# Shaping a minibinder against ribosomal protein bS6

A tryptophan offers its broad aromatic ring from one strand of our target, small ribosomal subunit protein bS6 from Candidatus Omnitrophota. Facing it is a minibinder of 94 residues. Every structure and binding outcome here is computed, and none has been measured.

Target sequence: MKKYEAMFIVRPDLKEEDKNAVLKGIKDQVVKHQGTVTQDQVWAERRKLAYDLFPIGGGTRYKEGLYYLVNFDVDPLVVNTLKSAYGLNENILRYIILKIDEKKAA

Starting binder: SEEEYRIHRRFFRPAMLALQAQIDLDAELDVDLDFDPDTKTLTAEFDDNGYHIIATVTYDADKDEYDADITVYDADGNFVLRLKITFPANFANN

Co-folded model of the target and the binder:
């Protein structure tokens, strides 16, 4: 198990029900593969993007996005499976997964 | 401090997301982050998909902002782009 910190940019134009389903789905992928979600937070519900985004694989440009922060623990071998699942989700515009080295506070 | 490091790291992610809009950046990053508390600067230098990337996130206390500064070179060492992004410290005002 390794610690990861991820951020997702999700479509900002979803109905509340559909938004909640996307956010739950992000976490469910982690749990489905025996991982643990340690923290999640909607960081910003609608923020101007630094540049226009295309969905992975093309499509409509977005100028704003919902920023969703998720910290999780998973087996490193699972990460490629997570990337495949997230890459197929048309409601996730972008995501980044940062592996956290366990450097501790002083 | 550890808290400052964690806050800078929170802003490193949206900086990398912005870079991802410009180049073919791997969605998983395993990079060493070096935080200098004297300069309030988080630094990462790494290779990804044939690019060499130098990124910093610096806290500007006068403006209460986090400034991301990213420079990209190709595999031959040629300059590709420089991306500068400013995030207000209250970007995640929850």
């Amino acid at each position: 198990m390794k610690k990861y910190e991820a951020m997702f940019i999700v479509r900002p134009d979803l109905k509340e029900e559909d938004k909640n389903a996307v956010l739950k789905g992000i976490k469910d992928q982690v749990v489905k593969h025996q991982g643990t979600v340690t923290q999640d937070q909607v960081w910003a519900e609608r923020r101007k993007l630094a540049y226009d985004l295309f969905p992975i694989g093309g499509g409509t440009r977005y100028k704003e996005g919902l920023y969703y922060l998720v910290n999780f623990d998973v087996d490193p071998l699972v990460v490629n499976t997570l990337k495949s699942a997230y890459g197929l989700n048309e409601n996730i515009l972008r995501y980044i997964i940062l592996k956290i080295d366990e450097k501790k506070a002083a | 401090s550890e808290e400052e490091y964690r806050i800078h790291r929170r802003f490193f992610r949206p900086a990398m997301l912005a870079l991802q809009a410009q180049i073919d950046l791997d969605a998983e990053l395993d990079v060493d982050l070096d935080f200098d508390p004297d300069t309030k600067t988080l630094t990462a230098e790494f290779d990804d998909n044939g690019y060499h990337i130098i990124a910093t996130v610096t806290y500007d206390a006068d403006k209460d902002e986090y400034d991301a500064d990213i420079t990209v070179y190709d595999a031959d060492g040629n300059f590709v782009l420089r991306l500068k992004i400013t995030f207000p410290a209250n970007f995640a005002n929850n």

That tryptophan is the target's Trp43. The binder lays its first helix across the target's strands, runs a loop alongside the target's Ile97 to Lys99, and brings its tail up to Trp43. Each candidate is made from, and compared with, the best design so far, which we call the reference. All mutations are in the binder.

## 1. A21S

Problem: What verdict would you give A21S for binding the target?

Solution: Neutral; predicted binding is flat, and the reference stays. Ala21, in the binder's first helix, rests against the target's Tyr51. The more polar serine only grazes Tyr51 and Arg94, apparently at little cost.

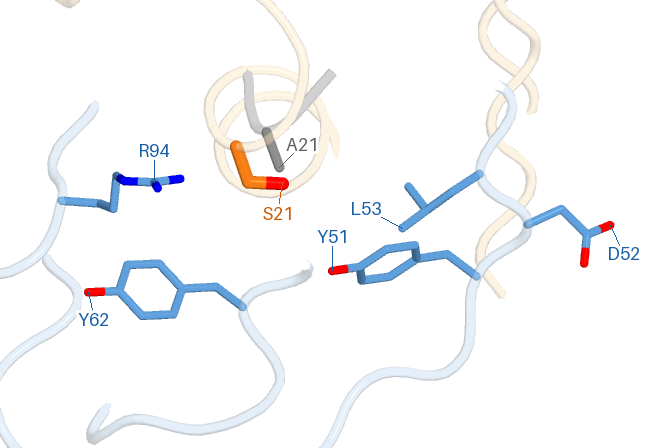
A21S near the target's Tyr51 and Arg94, with the old side chain gray, the new one orange and target residues blue. Throughout, dashed lines are the polar contacts of just the one model drawn; the text follows the consensus of the predictions, so the two can differ.

## 2. F12K and A27T

Problem: Do F12K and A27T together hurt binding?

Solution: Yes, predicted binding falls sharply, and the pair is dropped. The binder's helical Phe12 lies against the target's Leu98, while its loop residue Ala27 touches Tyr95 and forms backbone hydrogen bonds with Ile97. The candidate cannot be placed reliably on the target. Trading an aromatic ring for a charge may be responsible, but threonine's branching could also contribute.

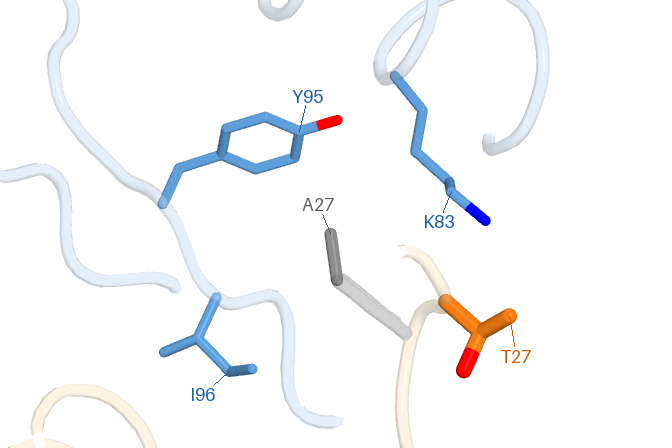
A27T, laid onto the earlier design's pose, near the target's Lys83, Tyr95 and Ile96.

## 3. N90D

Problem: Say whether N90D raises binding.

Solution: It doesn't; modelled binding is flat, so we keep the reference. The backbone of Asn90, in the binder's tail, hydrogen-bonds to the target's Arg47. Aspartate might seem a natural partner for arginine, yet it makes no lasting contact.

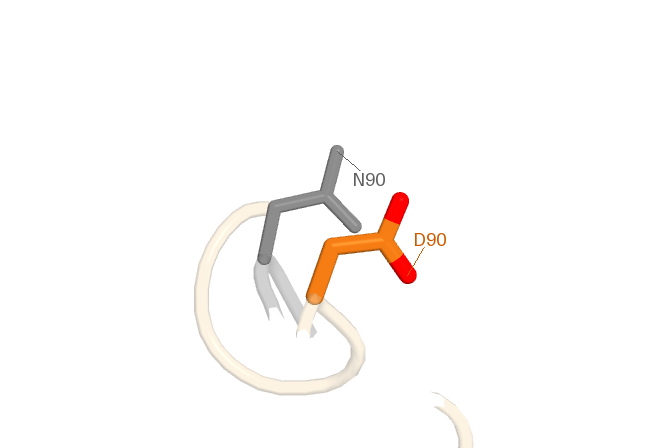
N90D, with no target residue close enough to draw.

## 4. E2Q

Problem: Would E2Q disrupt binding to the target?

Solution: No, predicted binding looks undisturbed, and the reference stands. Glu2, at the start of the binder's helix, just brushes the target's Ala105. Uncharged glutamine is similarly peripheral, skimming Glu102, Ala105 and Ala106. A new salt bridge from the binder's Asp32 to the target's Lys104 brings no evident benefit.

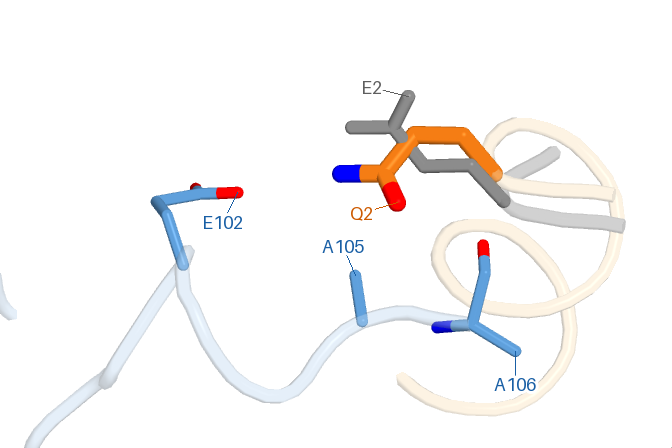
E2Q near the target's Glu102, Ala105 and Ala106.

## 5. A92I

Problem: How would you judge A92I for binding?

Solution: Neutral; computed binding holds level, and alanine stays. The binder's tail residue Ala92 already meets the target's Trp43. The larger isoleucine also reaches Gln41, while the binder's Arg9 loses touch with the target's Leu98. There seems to be room for bulk here, but no reward.

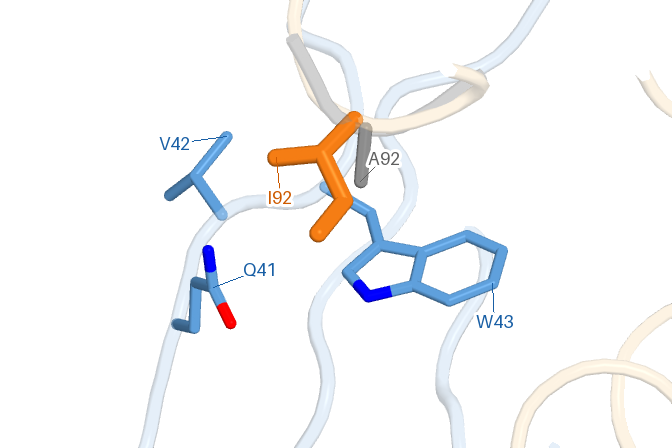
A92I beside the target's Gln41, Val42 and Trp43.

## 6. F11P

Problem: Does F11P hurt the binder's binding?

Solution: Yes, it hurts predicted binding and is discarded. The binder's helical Phe11 packs against the target's Trp43, which proline hardly reaches. The binder's Arg9 and Arg13 also lose packing with the target's Ile100 and Ile96, respectively, and Phe91 loses its backbone hydrogen bond to Arg47. Proline lacks a backbone NH, so it probably unsettles the helix as well as removing an aromatic contact.

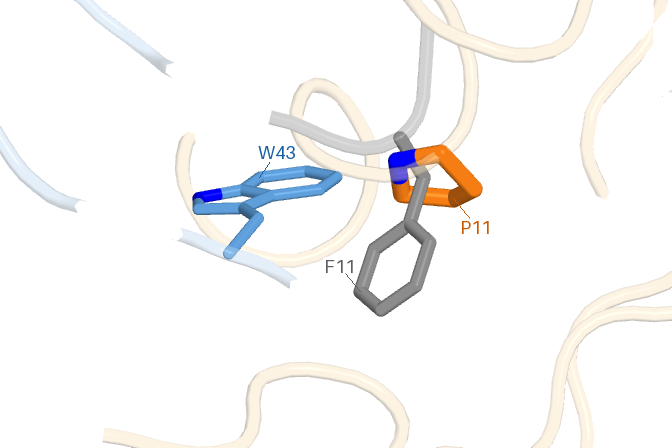
F11P beside the target's Trp43.

## 7. K84I and N90D

Problem: Say whether K84I with N90D raises binding.

Solution: It doesn't; the prediction is flat, and neither is kept. Position 84, on a binder strand, stays clear of the target as lysine or isoleucine. Asp90 only grazes the target's Arg47, giving up asparagine's backbone hydrogen bond. The binder's Asn93 gains a backbone hydrogen bond with the target's Trp43, without a net advantage.

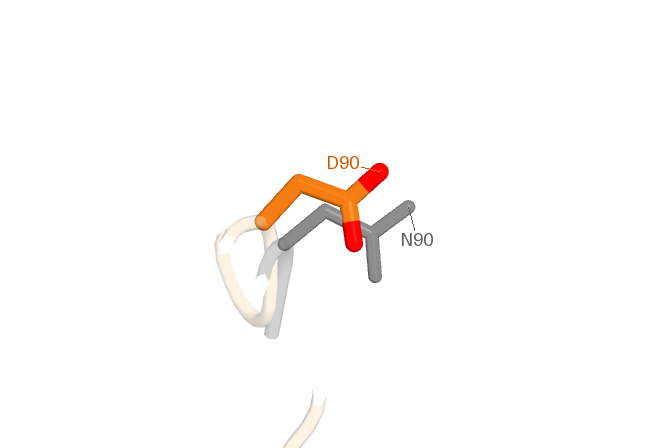
N90D in the double mutant, with no target residue near enough to show.

## 8. R10H and P14A

Problem: Would R10H with P14A disrupt binding?

Solution: No, the pair greatly enhances predicted binding and becomes the reference. Both sit in the binder's first helix. Arg10 hydrogen-bonds to the target's Gln41 and lies on Trp43; histidine gives up that bond and settles against Trp43 and Leu69. Ala14 keeps proline's contacts with the target's Met7 and Trp43.

The neighbours shift too. The binder's Arg13 exchanges the target's Leu69 for Leu98, Leu17 gains Tyr67, and Phe91 gains Ala44, while Arg9 leaves Leu98 and Ile100. Alanine plausibly regularizes the helix, and histidine's compact ring may suit this hydrophobic patch, but we cannot divide the credit.

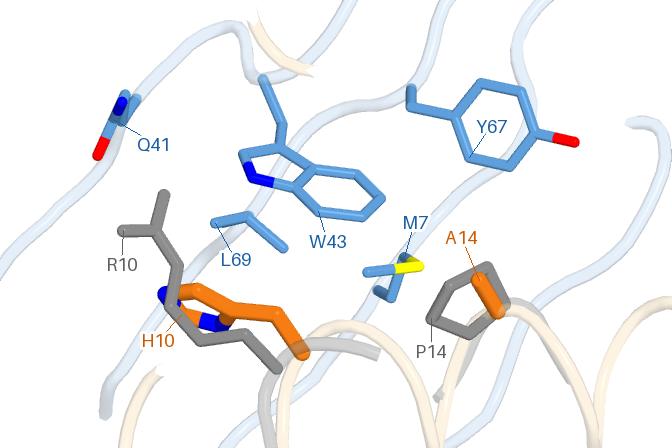
R10H and P14A near the target's Met7, Gln41, Trp43 and Leu69.

## 9. R9P

Problem: What is your verdict on R9P?

Solution: Strongly unfavourable; predicted binding drops steeply, so arginine stays. The binder's helical Arg9 forms a salt bridge with the target's Glu5, whereas proline holds no stable contact. The binder's Arg13 also loses its hydrogen bond to the target's Ala6 backbone, Ala14 leaves Met7, and Gln20 leaves Arg94. Both the lost charge pair and a distorted helix are likely contributors.

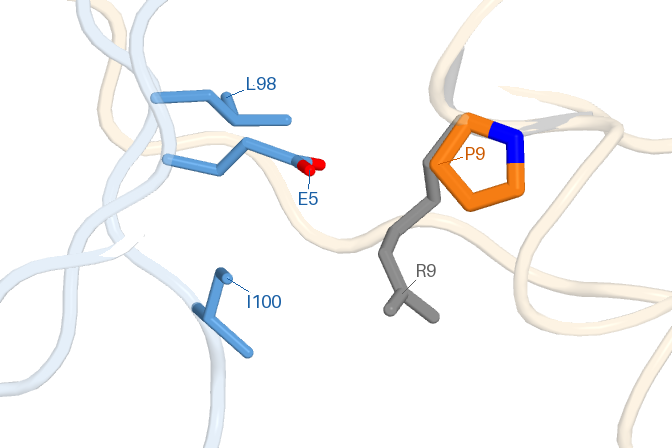
R9P near the target's Glu5, Leu98 and Ile100.

## 10. D32V

Problem: Does D32V hurt binding?

Solution: No, modelled binding is essentially unchanged, as is the reference. The binder's loop residue Asp32 sits near the target's Asp101, another negative charge. Valine removes that pairing but finds no partner, suggesting that any repulsion is mild.

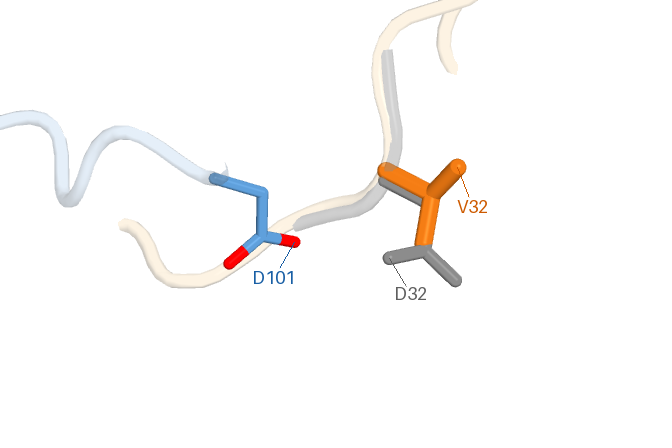
D32V near the target's Asp101.

## 11. E2K and E28R

Problem: Say whether E2K with E28R raises binding.

Solution: It doesn't; computed binding is level, and we keep neither. The binder's Glu2 has no persistent contact in this reference, and lysine merely skims the target's Ala106. In the binder's loop, Glu28 touches the target's Val79. Arginine retains that, leans on Lys83, and hydrogen-bonds to Asn80 and the Pro76 backbone. The binder's Asp30, however, loses its salt bridge to the target's Lys99, perhaps cancelling the gains.

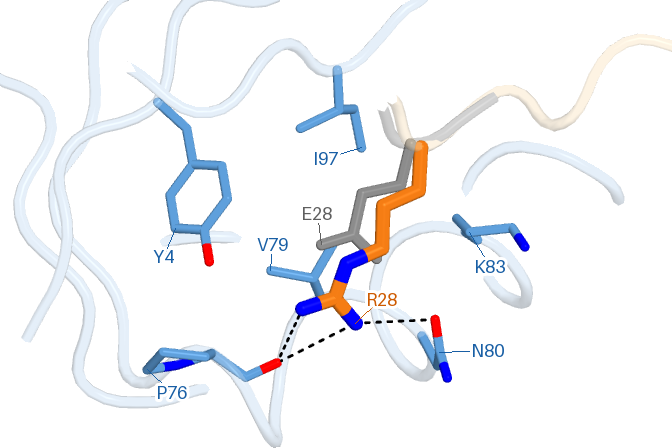
E28R among the target's Pro76, Val79, Asn80 and Lys83.

## 12. R9Y and L17F

Problem: Would R9Y with L17F disrupt binding?

Solution: Yes, predicted binding is severely disrupted, and the pair is rejected. In the reference helix, Arg9 pairs with the target's Glu5, and Leu17 nestles among the target's Met7, Ile9, Tyr67, Arg94, Tyr95 and Ile96. No trustworthy arrangement emerges for the candidate. Tyrosine cannot form the salt bridge, and phenylalanine may overfill the pocket; either could be responsible.

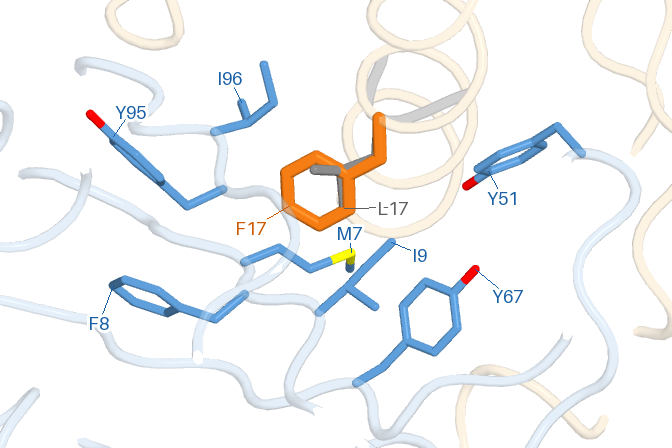
L17F, laid onto the earlier design's pose, among the target's Met7, Ile9, Tyr67, Tyr95 and Ile96.

## 13. V31L and A92V

Problem: What verdict would you give V31L with A92V?

Solution: Unfavourable; predicted binding goes down, and the reference holds. The binder's loop residue Val31 lightly touches the target's Leu98, but leucine does not, and the binder's Phe12 loses Leu98 too. Val92 meets the target's Trp43 just as alanine does. Isoleucine's earlier tolerance at 92 casts suspicion on V31L, though neither mutation is tested alone.

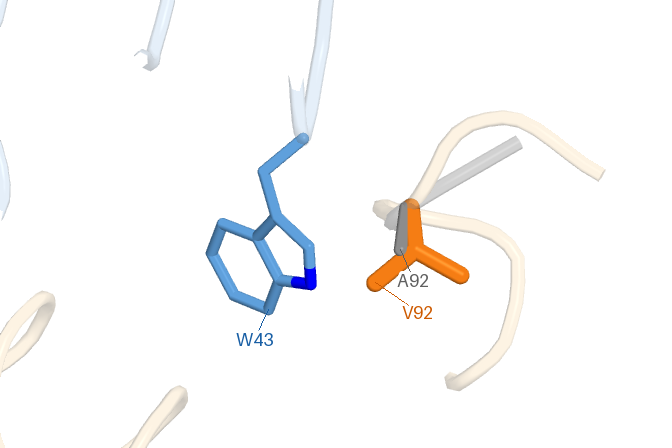
A92V beside the target's Trp43.

## 14. R13M

Problem: Does R13M hurt the binder's binding?

Solution: No, it helps in the prediction, and this candidate becomes the reference. The binder's helical Arg13 lies against the target's Glu5, Met7 and Leu98, with a salt bridge to Glu5 and a hydrogen bond to the Ala6 backbone. Methionine surrenders those polar bonds but packs against Glu5, Ala6, Met7 and Leu98.

The binder's His10 now hydrogen-bonds to the target's Glu5, and Arg9 regains Leu98 and Ile100, although Phe12 leaves Leu98 and Ala14 leaves Met7. Burying a charge is costly, so a flexible nonpolar chain probably fits better while its neighbours satisfy Glu5.

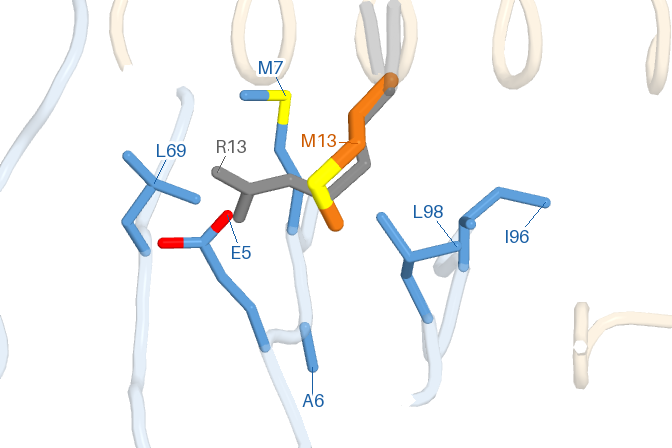
R13M among the target's Glu5, Ala6, Met7 and Leu98.

## 15. E28D

Problem: Say whether E28D raises binding.

Solution: It doesn't; predicted binding is flat, and glutamate stays. The shorter aspartate keeps the binder loop's contact with the target's Val79 and adds packing and a salt bridge with Lys83. The binder's Asp26 loses its own bridge to that lysine, so the interaction seems simply to change hands.

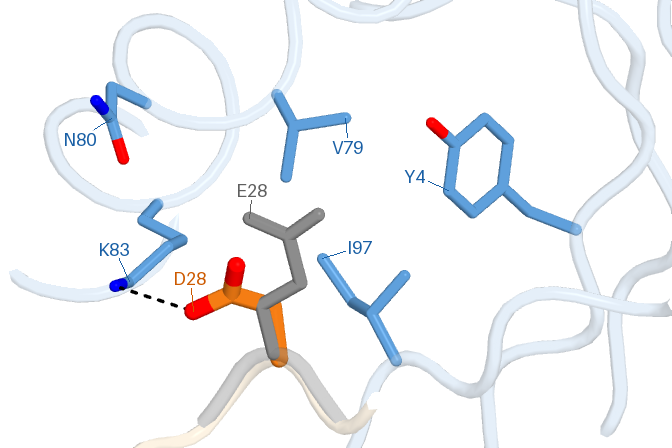
E28D near the target's Val79 and Lys83.

## 16. A27K

Problem: Would A27K disrupt binding to the target?

Solution: No, modelled binding looks undisturbed, and the reference remains. Like alanine, the binder's Lys27 touches the target's Tyr95 and pairs its backbone with Ile97. The binder's Met13 gains the target's Ile96, while Gln20 loses Arg94. Backbone pairing may matter more here than side-chain length, although this does not clear the branched threonine tried earlier.

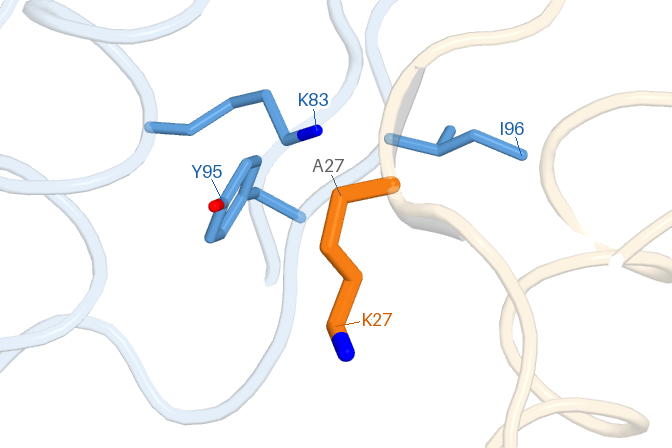
A27K near the target's Lys83, Tyr95 and Ile96.

## 17. F91Y

Problem: How would you judge F91Y for binding?

Solution: Neutral; computed binding is flat, so phenylalanine stays. The binder's tail residue Phe91 sits against the target's Trp43, Ala44, Arg47 and Tyr67, its backbone hydrogen-bonded to Arg47. Tyrosine preserves all this and adds hydrogen bonds to Tyr67 and the Lys48 backbone. These may only repay the cost of taking its hydroxyl out of water.

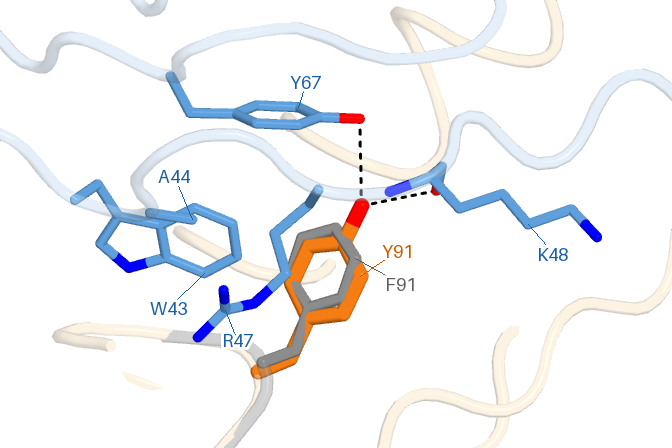
F91Y among the target's Trp43, Ala44, Arg47, Lys48 and Tyr67.

## 18. E2K

Problem: Does E2K alone hurt binding?

Solution: No, predicted binding is essentially unchanged, and the reference stands. The binder's Glu2 now grazes the target's Lys104, while lysine brushes Ala105 and Ala106. With such glancing contact, charge appears to matter little.

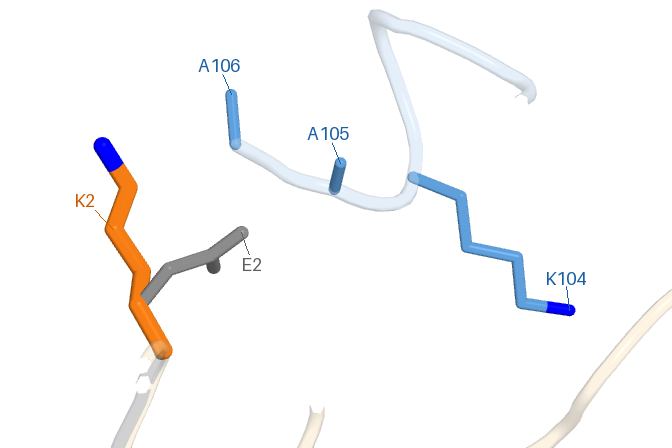
E2K near the target's Lys104, Ala105 and Ala106.

## What this target wants

The best design is candidate 14, carrying R10H, P14A and R13M. It is predicted to bind far better than the start, with a confidently modelled interface.

Final binder: SEEEYRIHRHFFMAAMLALQAQIDLDAELDVDLDFDPDTKTLTAEFDDNGYHIIATVTYDADKDEYDADITVYDADGNFVLRLKITFPANFANN

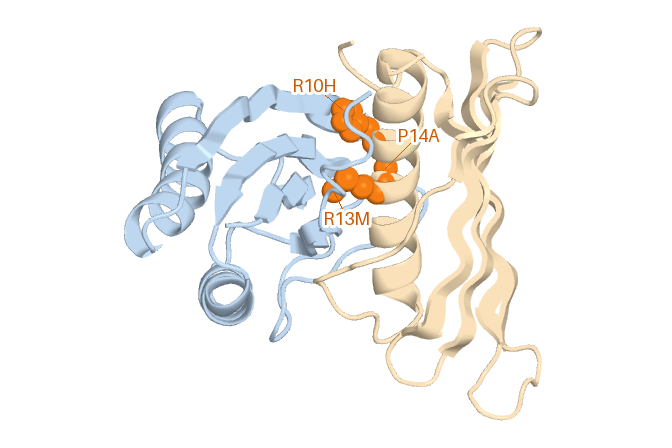
The final complex, with the target pale blue, the binder pale orange and side chains that differ from the start as orange spheres.

The predictions favor an unbroken helix laid across the target's hydrophobic strand residues. On the binder, that means methionine at 13 against Met7 and Leu98, phenylalanine at 11 against Trp43, and histidine at 10 together with alanine at 14, also meeting Trp43. Arginine at 9 supplies a positive partner for the target's Glu5, and leucine at 17 fills the pocket around Ile9 and Ile96.

On either side, the modelled interface rests on backbone pairing of the binder's Ala27 and Leu29 with the target's Ile97 and Lys99, and on an aromatic ring at binder position 91 beside Trp43 and Arg47. Binder positions 2, 21, 28, 32 and 90 tolerate the changes tried, and extra polar bonds at the rim bring no predicted gain.

The predictions argue against proline at binder position 9 or 11, and against the pairs F12K with A27T, R9Y with L17F, and V31L with A92V. They favor a well-formed helix with snug, largely nonpolar packing at its centre.